Shaping a minibinder against Acidianus indolepyruvate oxidoreductase

A surface made largely of loops poses an awkward chemical problem. Its exposed backbone needs hydrogen-bond partners, its greasy side chains need cover, and its charges must stay wet or meet their opposites. The site considered here, on indolepyruvate oxidoreductase from Acidianus, presented all of these to a 63-residue minibinder.

The target sequence, possibly a single domain of the enzyme: MVKLNLIVGGIGGQGIITLGKMITSACEKEGLKVLVSEMHGLAQRGGAVNIHVRIGDVYAPTIPLGGADCIMGLETNEALRNLSYANNKTLIILNELSIRPVLPGIIPKKVEEVEKLLSGYRVVKVNLKEISEKIGDKRVINSAILGFAYGLNVFPMISESSFIETMRGENNVKSFYMGMRIAHDFIRN

The starting binder: MLLKKIKVGKYDAFLYKEEEDGKVWYDVFVYNPKIKRLITIIPLETEEEWELVEEFIREVFLN

The predicted pose of the binder on its target:
């Protein structure tokens, strides 16, 4: 039985491959089977980076259409580009970041516009840059999003300690807990 | 299930039909045999999109 189908979409330089490795390490500590696959869609030409993460008894490395439990848009337009994998129960996490692509004639949607287009979905926002700025360390983004997603119960099969053990240094641990606190504040409001 | 394969420059591309819980979809695995590594997976919305894969690999990975 598949326990989680997760998509992470963004652009190069956002550490998405490293994020996949952190989830893999946490799964290994839990004794869970995990597959992480890097994807390139036929329309993709810029610096987009997308991974599929599948935890549990999986036979294919990729998520079927409509099969995502969670979509993380670390660049907010990349969440939109992955909607073919969403269903009516899918949780969509939007990092409040919209990056202009280099290609001429392509205008990225602003965060607010993307959020409006997603009005029929379960959507939550997080500002990962604000977390990194409060900590004073740009290298904590992956730990911050993992803490936020953990606080939203995206990973019920992974313990808090298994995530913490993947994290190097106090700043990453702090960012994980800051992300988790933000998630809990969102749920209470 | 492997359906087709093609060589595109230094890459091998393999079309797979995936099945799980009654769902069917198509993936192209792009492999570099010289370094023995999977480079990427290109998900296809239809099997017919296979016809676009060679040009995509040349444009994105070989240009």
């Amino acid at each position: 039985m598949v326990k989680l189908n997760l998509i992470v979409g963004g652009i190069g330089g956002q550490g998405i491959i490293t994020l996949g490795k952190m989830i893999t390490s946490a799964c290994e500590k839990e004794g869970l089977k995990v597959l992480v696959s890097e994807m390139h869609g036929l329309a993709q030409r810029g610096g987009a980076v997308n991974i599929h993460v599948r935890i549990g008894d999986v036979y294919a490395p990729t998520i079927p259409l409509g099969g995502a439990d969670c979509i993380m848009g670390l660049e907010t337009n990349e969440a939109l580009r992955n909607l073919s994998y969403a269903n009516n129960k899918t949780l969509i996490i939007l990092n409040e970041l919209s990056i202009r692509p280099v290609l001429p004639g392509i205008i990225p949607k602003k965060v607010e516009e993307v959020e409006k287009l997603l009005s029929g979905y379960r959507v939550v926002k997080v500002n990962l840059k604000e977390i990194s700025e409060k900590i004073g360390d740009k290298r904590v983004i992956n730990s911050a999003i993992l803490g936020f997603a953990y606080g939203l119960n995206v990973f019920p099969m992974i313990s808090e300690s298994s995530f913490i053990e993947t994290m190097r240094g106090e700043n990453n641990v702090k960012s994980f807990y800051m992300g988790m606190r933000i998630a809990h504040d969102f749920i209470r409001n | 299930m492997l359906l087709k394969k093609i060589k595109v420059g230094k890459y091998d591309a393999f079309l797979y039909k995936e099945e799980e819980d009654g769902k069917v979809w198509y993936d192209v695995f792009v492999y570099n045999p010289k370094i023995k590594r999977l480079i990427t997976i290109i998900p296809l919305e239809t099997e017919e999109e296979w016809e676009l894969v060679e040009e995509f690999i040349r444009e994105v990975f070989l240009n």

All structures and binding changes described here were predicted by computation, not observed in an experiment.

The binder's fourth strand paired with the backbone of target Glu38 and His40, its third strand lay against target Ala60 to Pro64, and its helix covered target Leu42. Each mutant was built from the reference, meaning the best design up to that point, and compared with it. Every change was made in the binder.

With F56V in place, the target was predicted to be engaged far worse than by the reference. Phe56, in the binder's helix, had rested against target His40, Gly41, Leu42 and Arg45. Valine offers less surface, but the mutant could not be placed reliably on the target, so the cause remained uncertain.

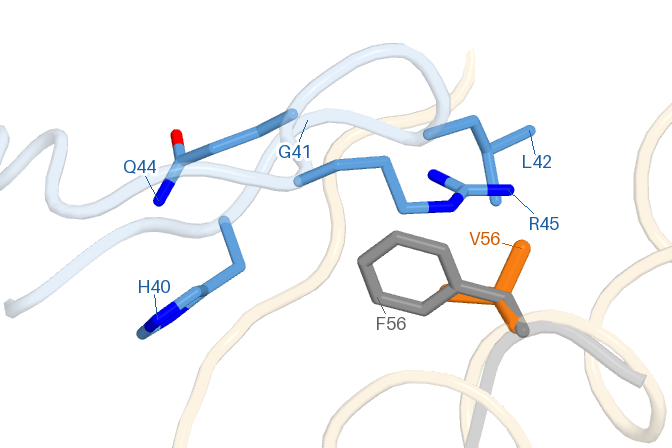
F56V laid onto the reference pose near target His40, Leu42 and Arg45, with the old side chain gray, the new one orange and target residues blue. The close-ups each come from a single predicted structure, whose polar contacts are dashed; some don't hold up in repeat predictions, and the text doesn't count them.

Predicted binding strength for I41V + F56V was far lower than for the reference. Binder Ile41, in the fourth strand, had made the backbone pairing while touching target Met39, Pro61 and Thr62. Valine keeps that backbone but loses a methyl group. No dependable complex emerged, and since F56V had already fared badly alone, this said little about position 41.

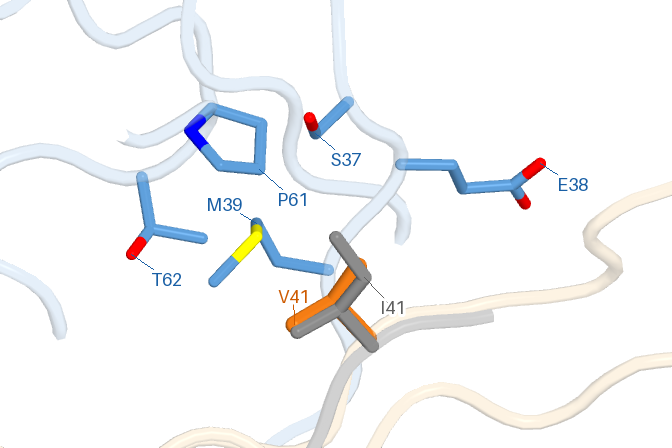
I41V beside target Glu38, Met39, Pro61 and Thr62.

K23N + W50F yielded a much looser predicted binder, with no clear position on the target. Binder Lys23, in the third strand, had leaned on target Pro64, whereas Trp50 in the helix had no lasting target contact. Shrinking the tryptophan might have disturbed the binder's own fold, but the changes were not separated.

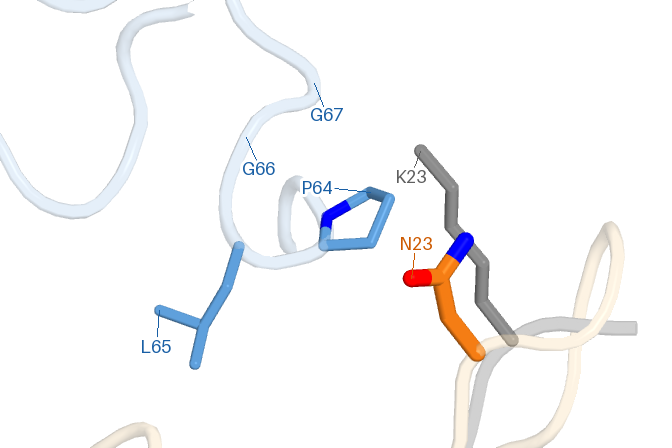
K23N laid onto the reference pose near target Pro64 and Leu65.

For V24I + V60R, the prediction was much worse binding. Binder Val24, in the third strand, had no regular contact with the target, and Val60 in the helix only grazed target Gln44 and Arg45. An arginine there could have been repelled by Arg45, though no trustworthy pose was available to show it.

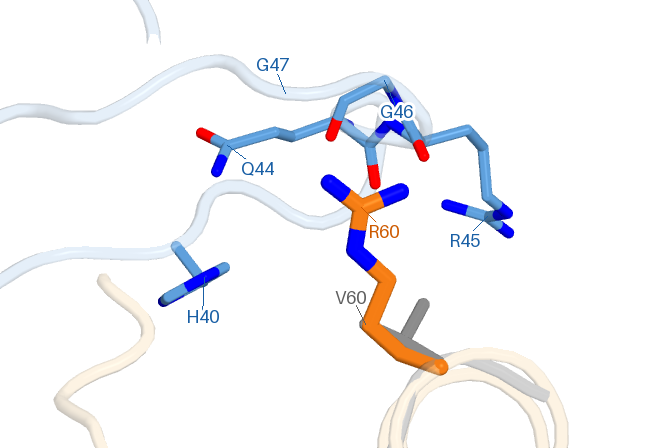
V60R laid onto the reference pose near target His40, Gln44 and Arg45.

With W25F, modelled engagement fell far below that of the reference, and the binding position became uncertain. Binder Trp25, in the third strand, had touched target Ala60 and Pro64 and hydrogen-bonded to Thr62. Phenylalanine is smaller and has no ring NH to donate, so both coverage and bonding probably suffered.

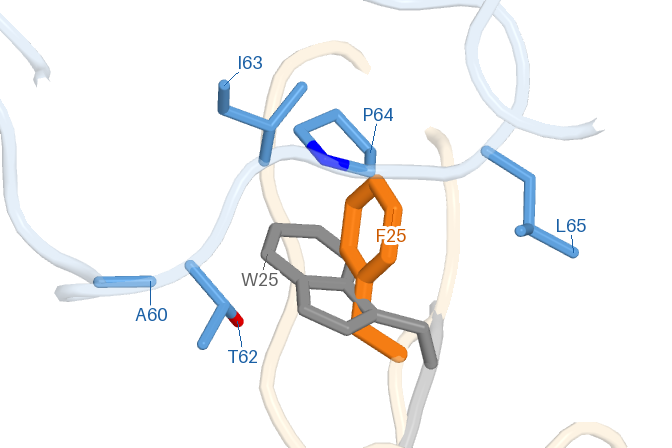
W25F laid onto the reference pose near target Ala60, Thr62 and Pro64.

Expected affinity for K23E + E49K was far lower than for the reference. Binder Lys23 had lain against target Pro64, and Glu49 in the helix against target Leu42. Both changes reversed a charge, yet neither residue had formed a salt bridge with the target. The old contacts thus offered little explanation, and no new pose could be trusted.

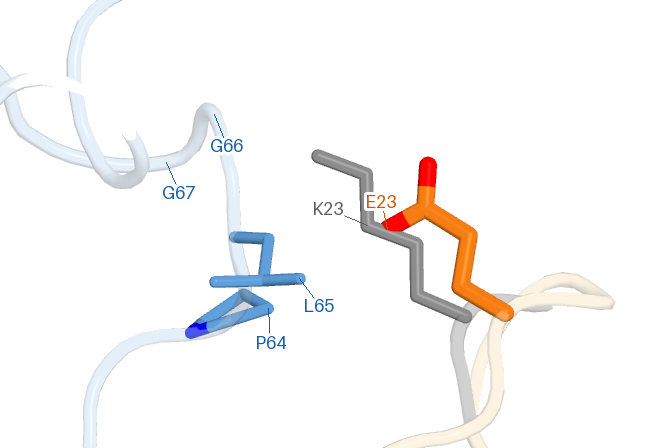
K23E laid onto the reference pose near target Pro64 and Leu65.

E18H + K23N yielded a much tighter predicted binder and became the reference. In the binder's second strand, Glu18 had only brushed target Ala60 and Pro61, while His18 settled against Ala60. Binder Asn23 kept the contact with target Pro64. Nearby, binder Glu20 and Asp21 gained salt bridges to target Lys3, and Glu20 also bonded to the backbone of target Tyr59. Binder Thr40 lost its hydrogen bond to the target's His40 side chain.

A ring plausibly suited the small, nonpolar alanine better than a carboxylate did, and removing the lysine may have freed the neighbouring acids to reach the target. Neither change was tested alone, however, and K23N had fared poorly alongside W50F, so the credit belonged to the pair.

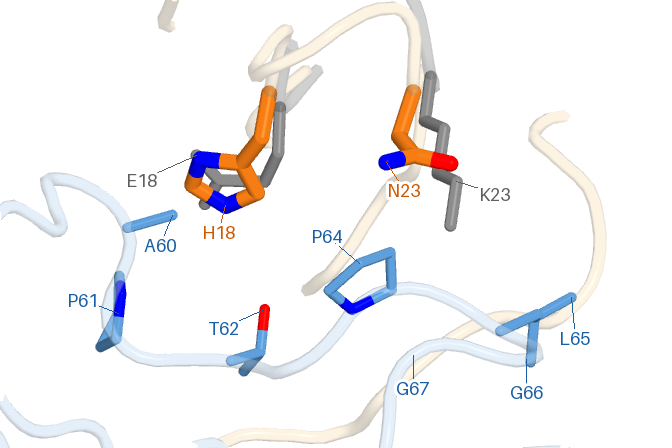
E18H + K23N beside target Ala60, Pro61, Thr62 and Pro64.

E20Y was likely to bind far worse than this new reference. Binder Glu20, in the second strand, had formed salt bridges with target Lys3 and Arg54 besides its bond to the Tyr59 backbone. Tyrosine is bulky and neutral, so lost charge pairing was a reasonable explanation for a complex that could no longer be modelled convincingly.

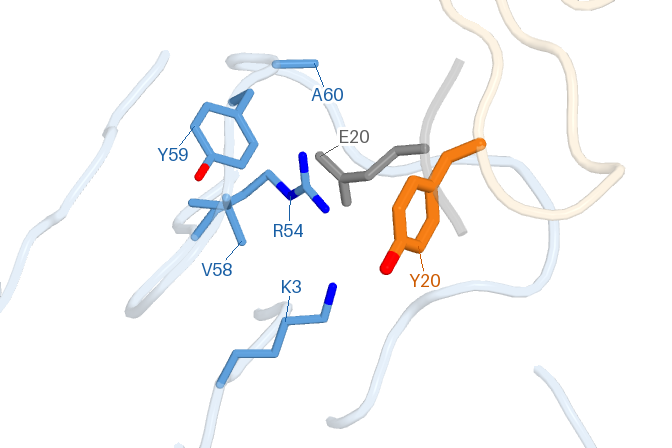
E20Y laid onto the reference pose near target Lys3, Arg54 and Tyr59.

With E49L in place, the target was predicted to be held far less well. Leucine might seem a natural partner for target Leu42, but binder Leu49 did not keep the contact that glutamate had made, and the whole pose shifted. Binder His18 and Glu20 found new hydrogen bonds to target Thr62 and the Ala60 backbone, and Phe29 reached Thr62. Meanwhile binder Asn23 left target Pro64, and Trp25 lost its packing against target Thr62 and Ile63. The new contacts apparently did not make up for those losses.

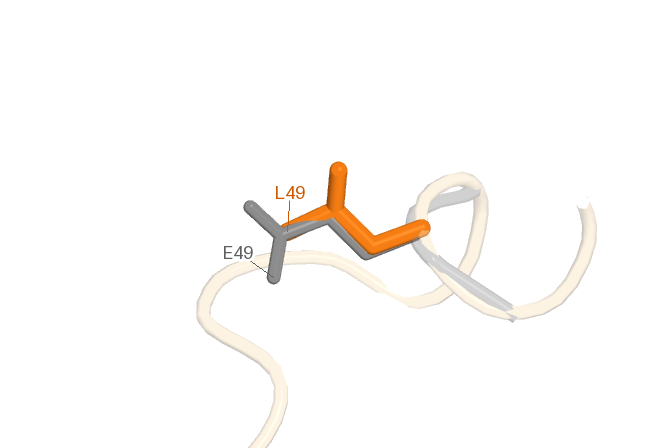
E49L with the old binder laid onto the new pose, and no target residue close enough to be drawn.

Computed binding strength for E20R was far lower than for the reference, with no reliable pose. The change put a positive charge where binder Glu20 had paired with target Lys3 and Arg54, inviting repulsion. Together with E20Y, it suggested that this basic patch needed an acid opposite it.

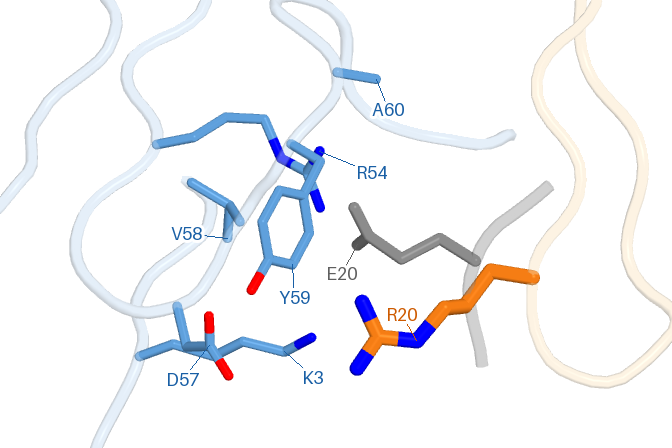
E20R laid onto the reference pose near target Lys3, Arg54 and Tyr59.

W25F, applied to the current reference, again yielded a much looser predicted binder that could not be positioned with confidence. Here binder Trp25 had spread across target Ala60, Thr62, Ile63 and Pro64, hydrogen-bonding to both the backbone and the side chain of Thr62. The same result in both backgrounds suggested that an aromatic ring alone could not replace the indole.

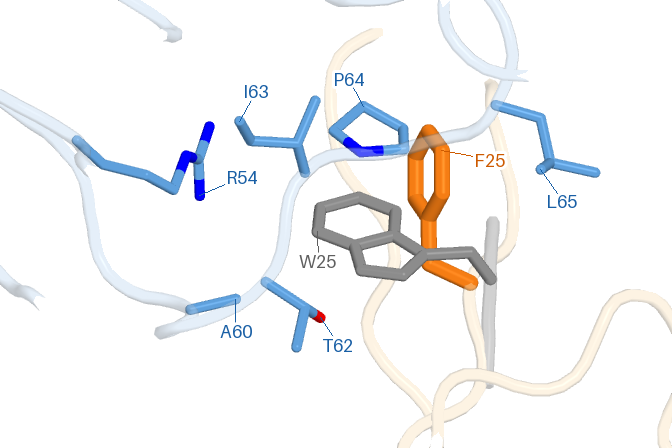
W25F laid onto the reference pose near target Ala60, Thr62, Ile63 and Pro64.

For F56V on the current reference, the prediction was better binding, and this mutant became the reference in turn. Binder Phe56 had touched target His40, Gly41 and Leu42, though no longer Arg45. Val56 touched only Leu42, and binder Pro43 also lost contact with target Gly41, so the contacts did not explain the gain. The same change had been strongly unfavorable in the starting design. Perhaps the new links to target Lys3 and Tyr59 had made the large ring dispensable. In any case, a change's predicted effect depended on the rest of the binder.

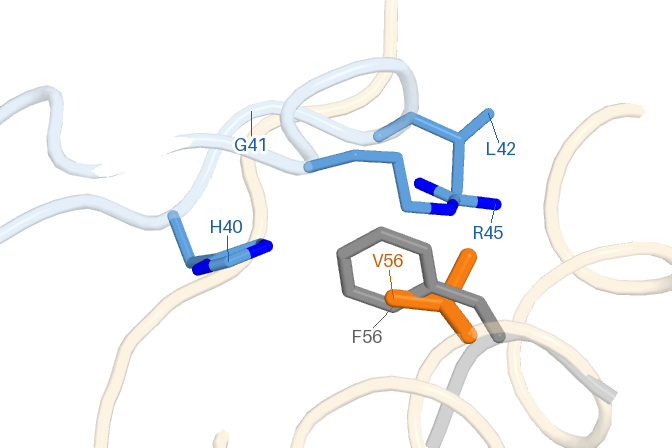
F56V beside target His40, Gly41, Leu42 and Arg45.

With L44F added to that reference, predicted engagement was far worse, and no credible pose remained. Binder Leu44, in the loop before the helix, had joined Ile42, Glu49, Leu52 and Val56 around target Leu42. A larger, rigid ring may have crowded this cluster.

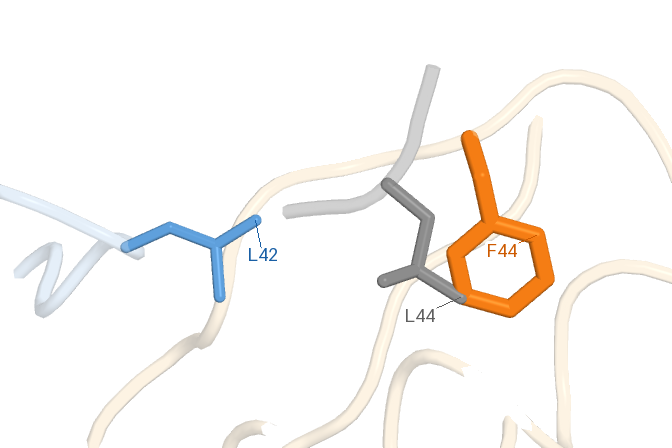
L44F beside target Leu42.

Expected affinity for D27A + I41A was far lower than for the reference, and the complex was poorly defined. Binder Asp27, in the third strand, had hydrogen-bonded to target Thr62, and Ile41 had covered target Met39 and Pro61. Alanine can still pair through its backbone, but it supplies neither the carboxylate nor the nonpolar bulk. Either loss could have been responsible.

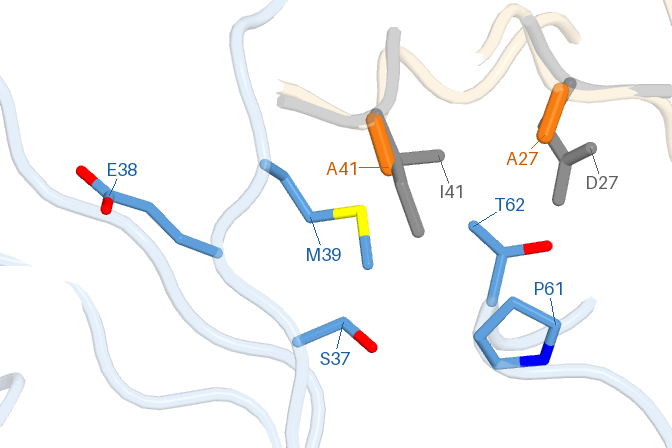
D27A + I41A laid onto the reference pose near target Met39, Pro61 and Thr62.

F29Y + E45L yielded a much looser predicted binder without a dependable pose. Binder Phe29, in the third strand, had sat against target Pro61, and Glu45, in the loop before the helix, against target Leu65. The added hydroxyl might have lacked a partner, or the leucine might have altered the loop, but their effects could not be told apart.

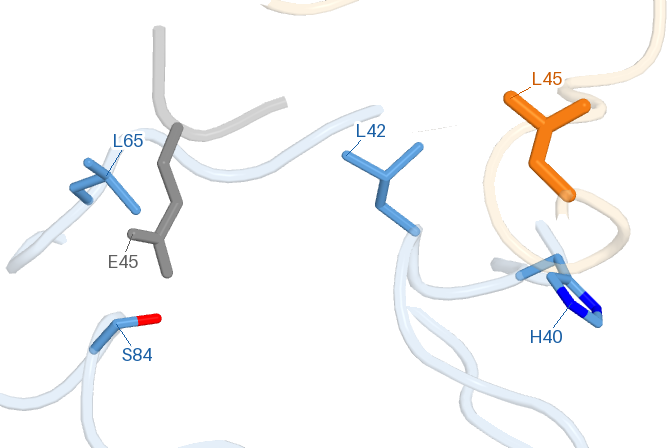
E45L laid onto the reference pose near target Leu42 and Leu65.

The best design overall carried E18H + K23N + F56V. It was predicted to bind far better than the start, with a confidently modelled interface.

Its sequence: MLLKKIKVGKYDAFLYKHEEDGNVWYDVFVYNPKIKRLITIIPLETEEEWELVEEVIREVFLN

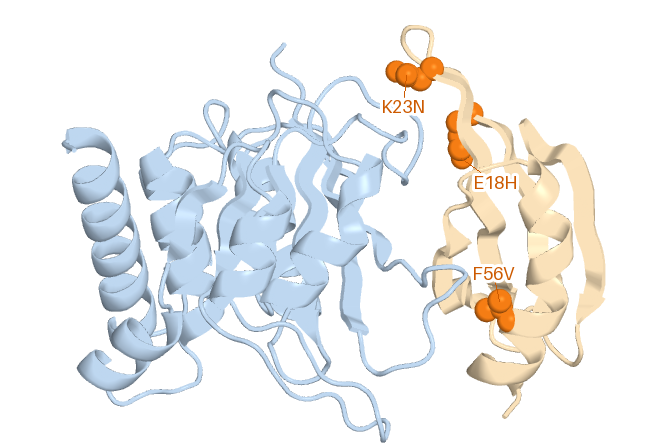
The final complex, with the target pale blue, the binder pale orange and the changed side chains as orange spheres.

The predictions favored a binder that paired its backbone with target Glu38 and His40, here through Ile41, whose nonpolar side chain also covered target Met39 and Pro61. The clearest side-chain preferences were for glutamate at binder position 20, facing target Lys3 and Arg54, and tryptophan at 25, lying along target Ala60 to Pro64 and bonding to Thr62. His18 and Asn23 were favored as a pair. Binder Asp21, Asp27, Phe29 and Glu59 supplied partners for target Lys3, Thr62, Pro61 and Arg45 respectively, though none was tested alone.

Around target Leu42, the predictions favored leucine at binder position 44, glutamate at 49 and, once His18 and Asn23 were present, valine at 56. They argued against removing or reversing the charge at 20, shrinking the indole at 25, placing a ring at 44, and assuming that a greasier residue at 49 would grip a greasy neighbour more tightly.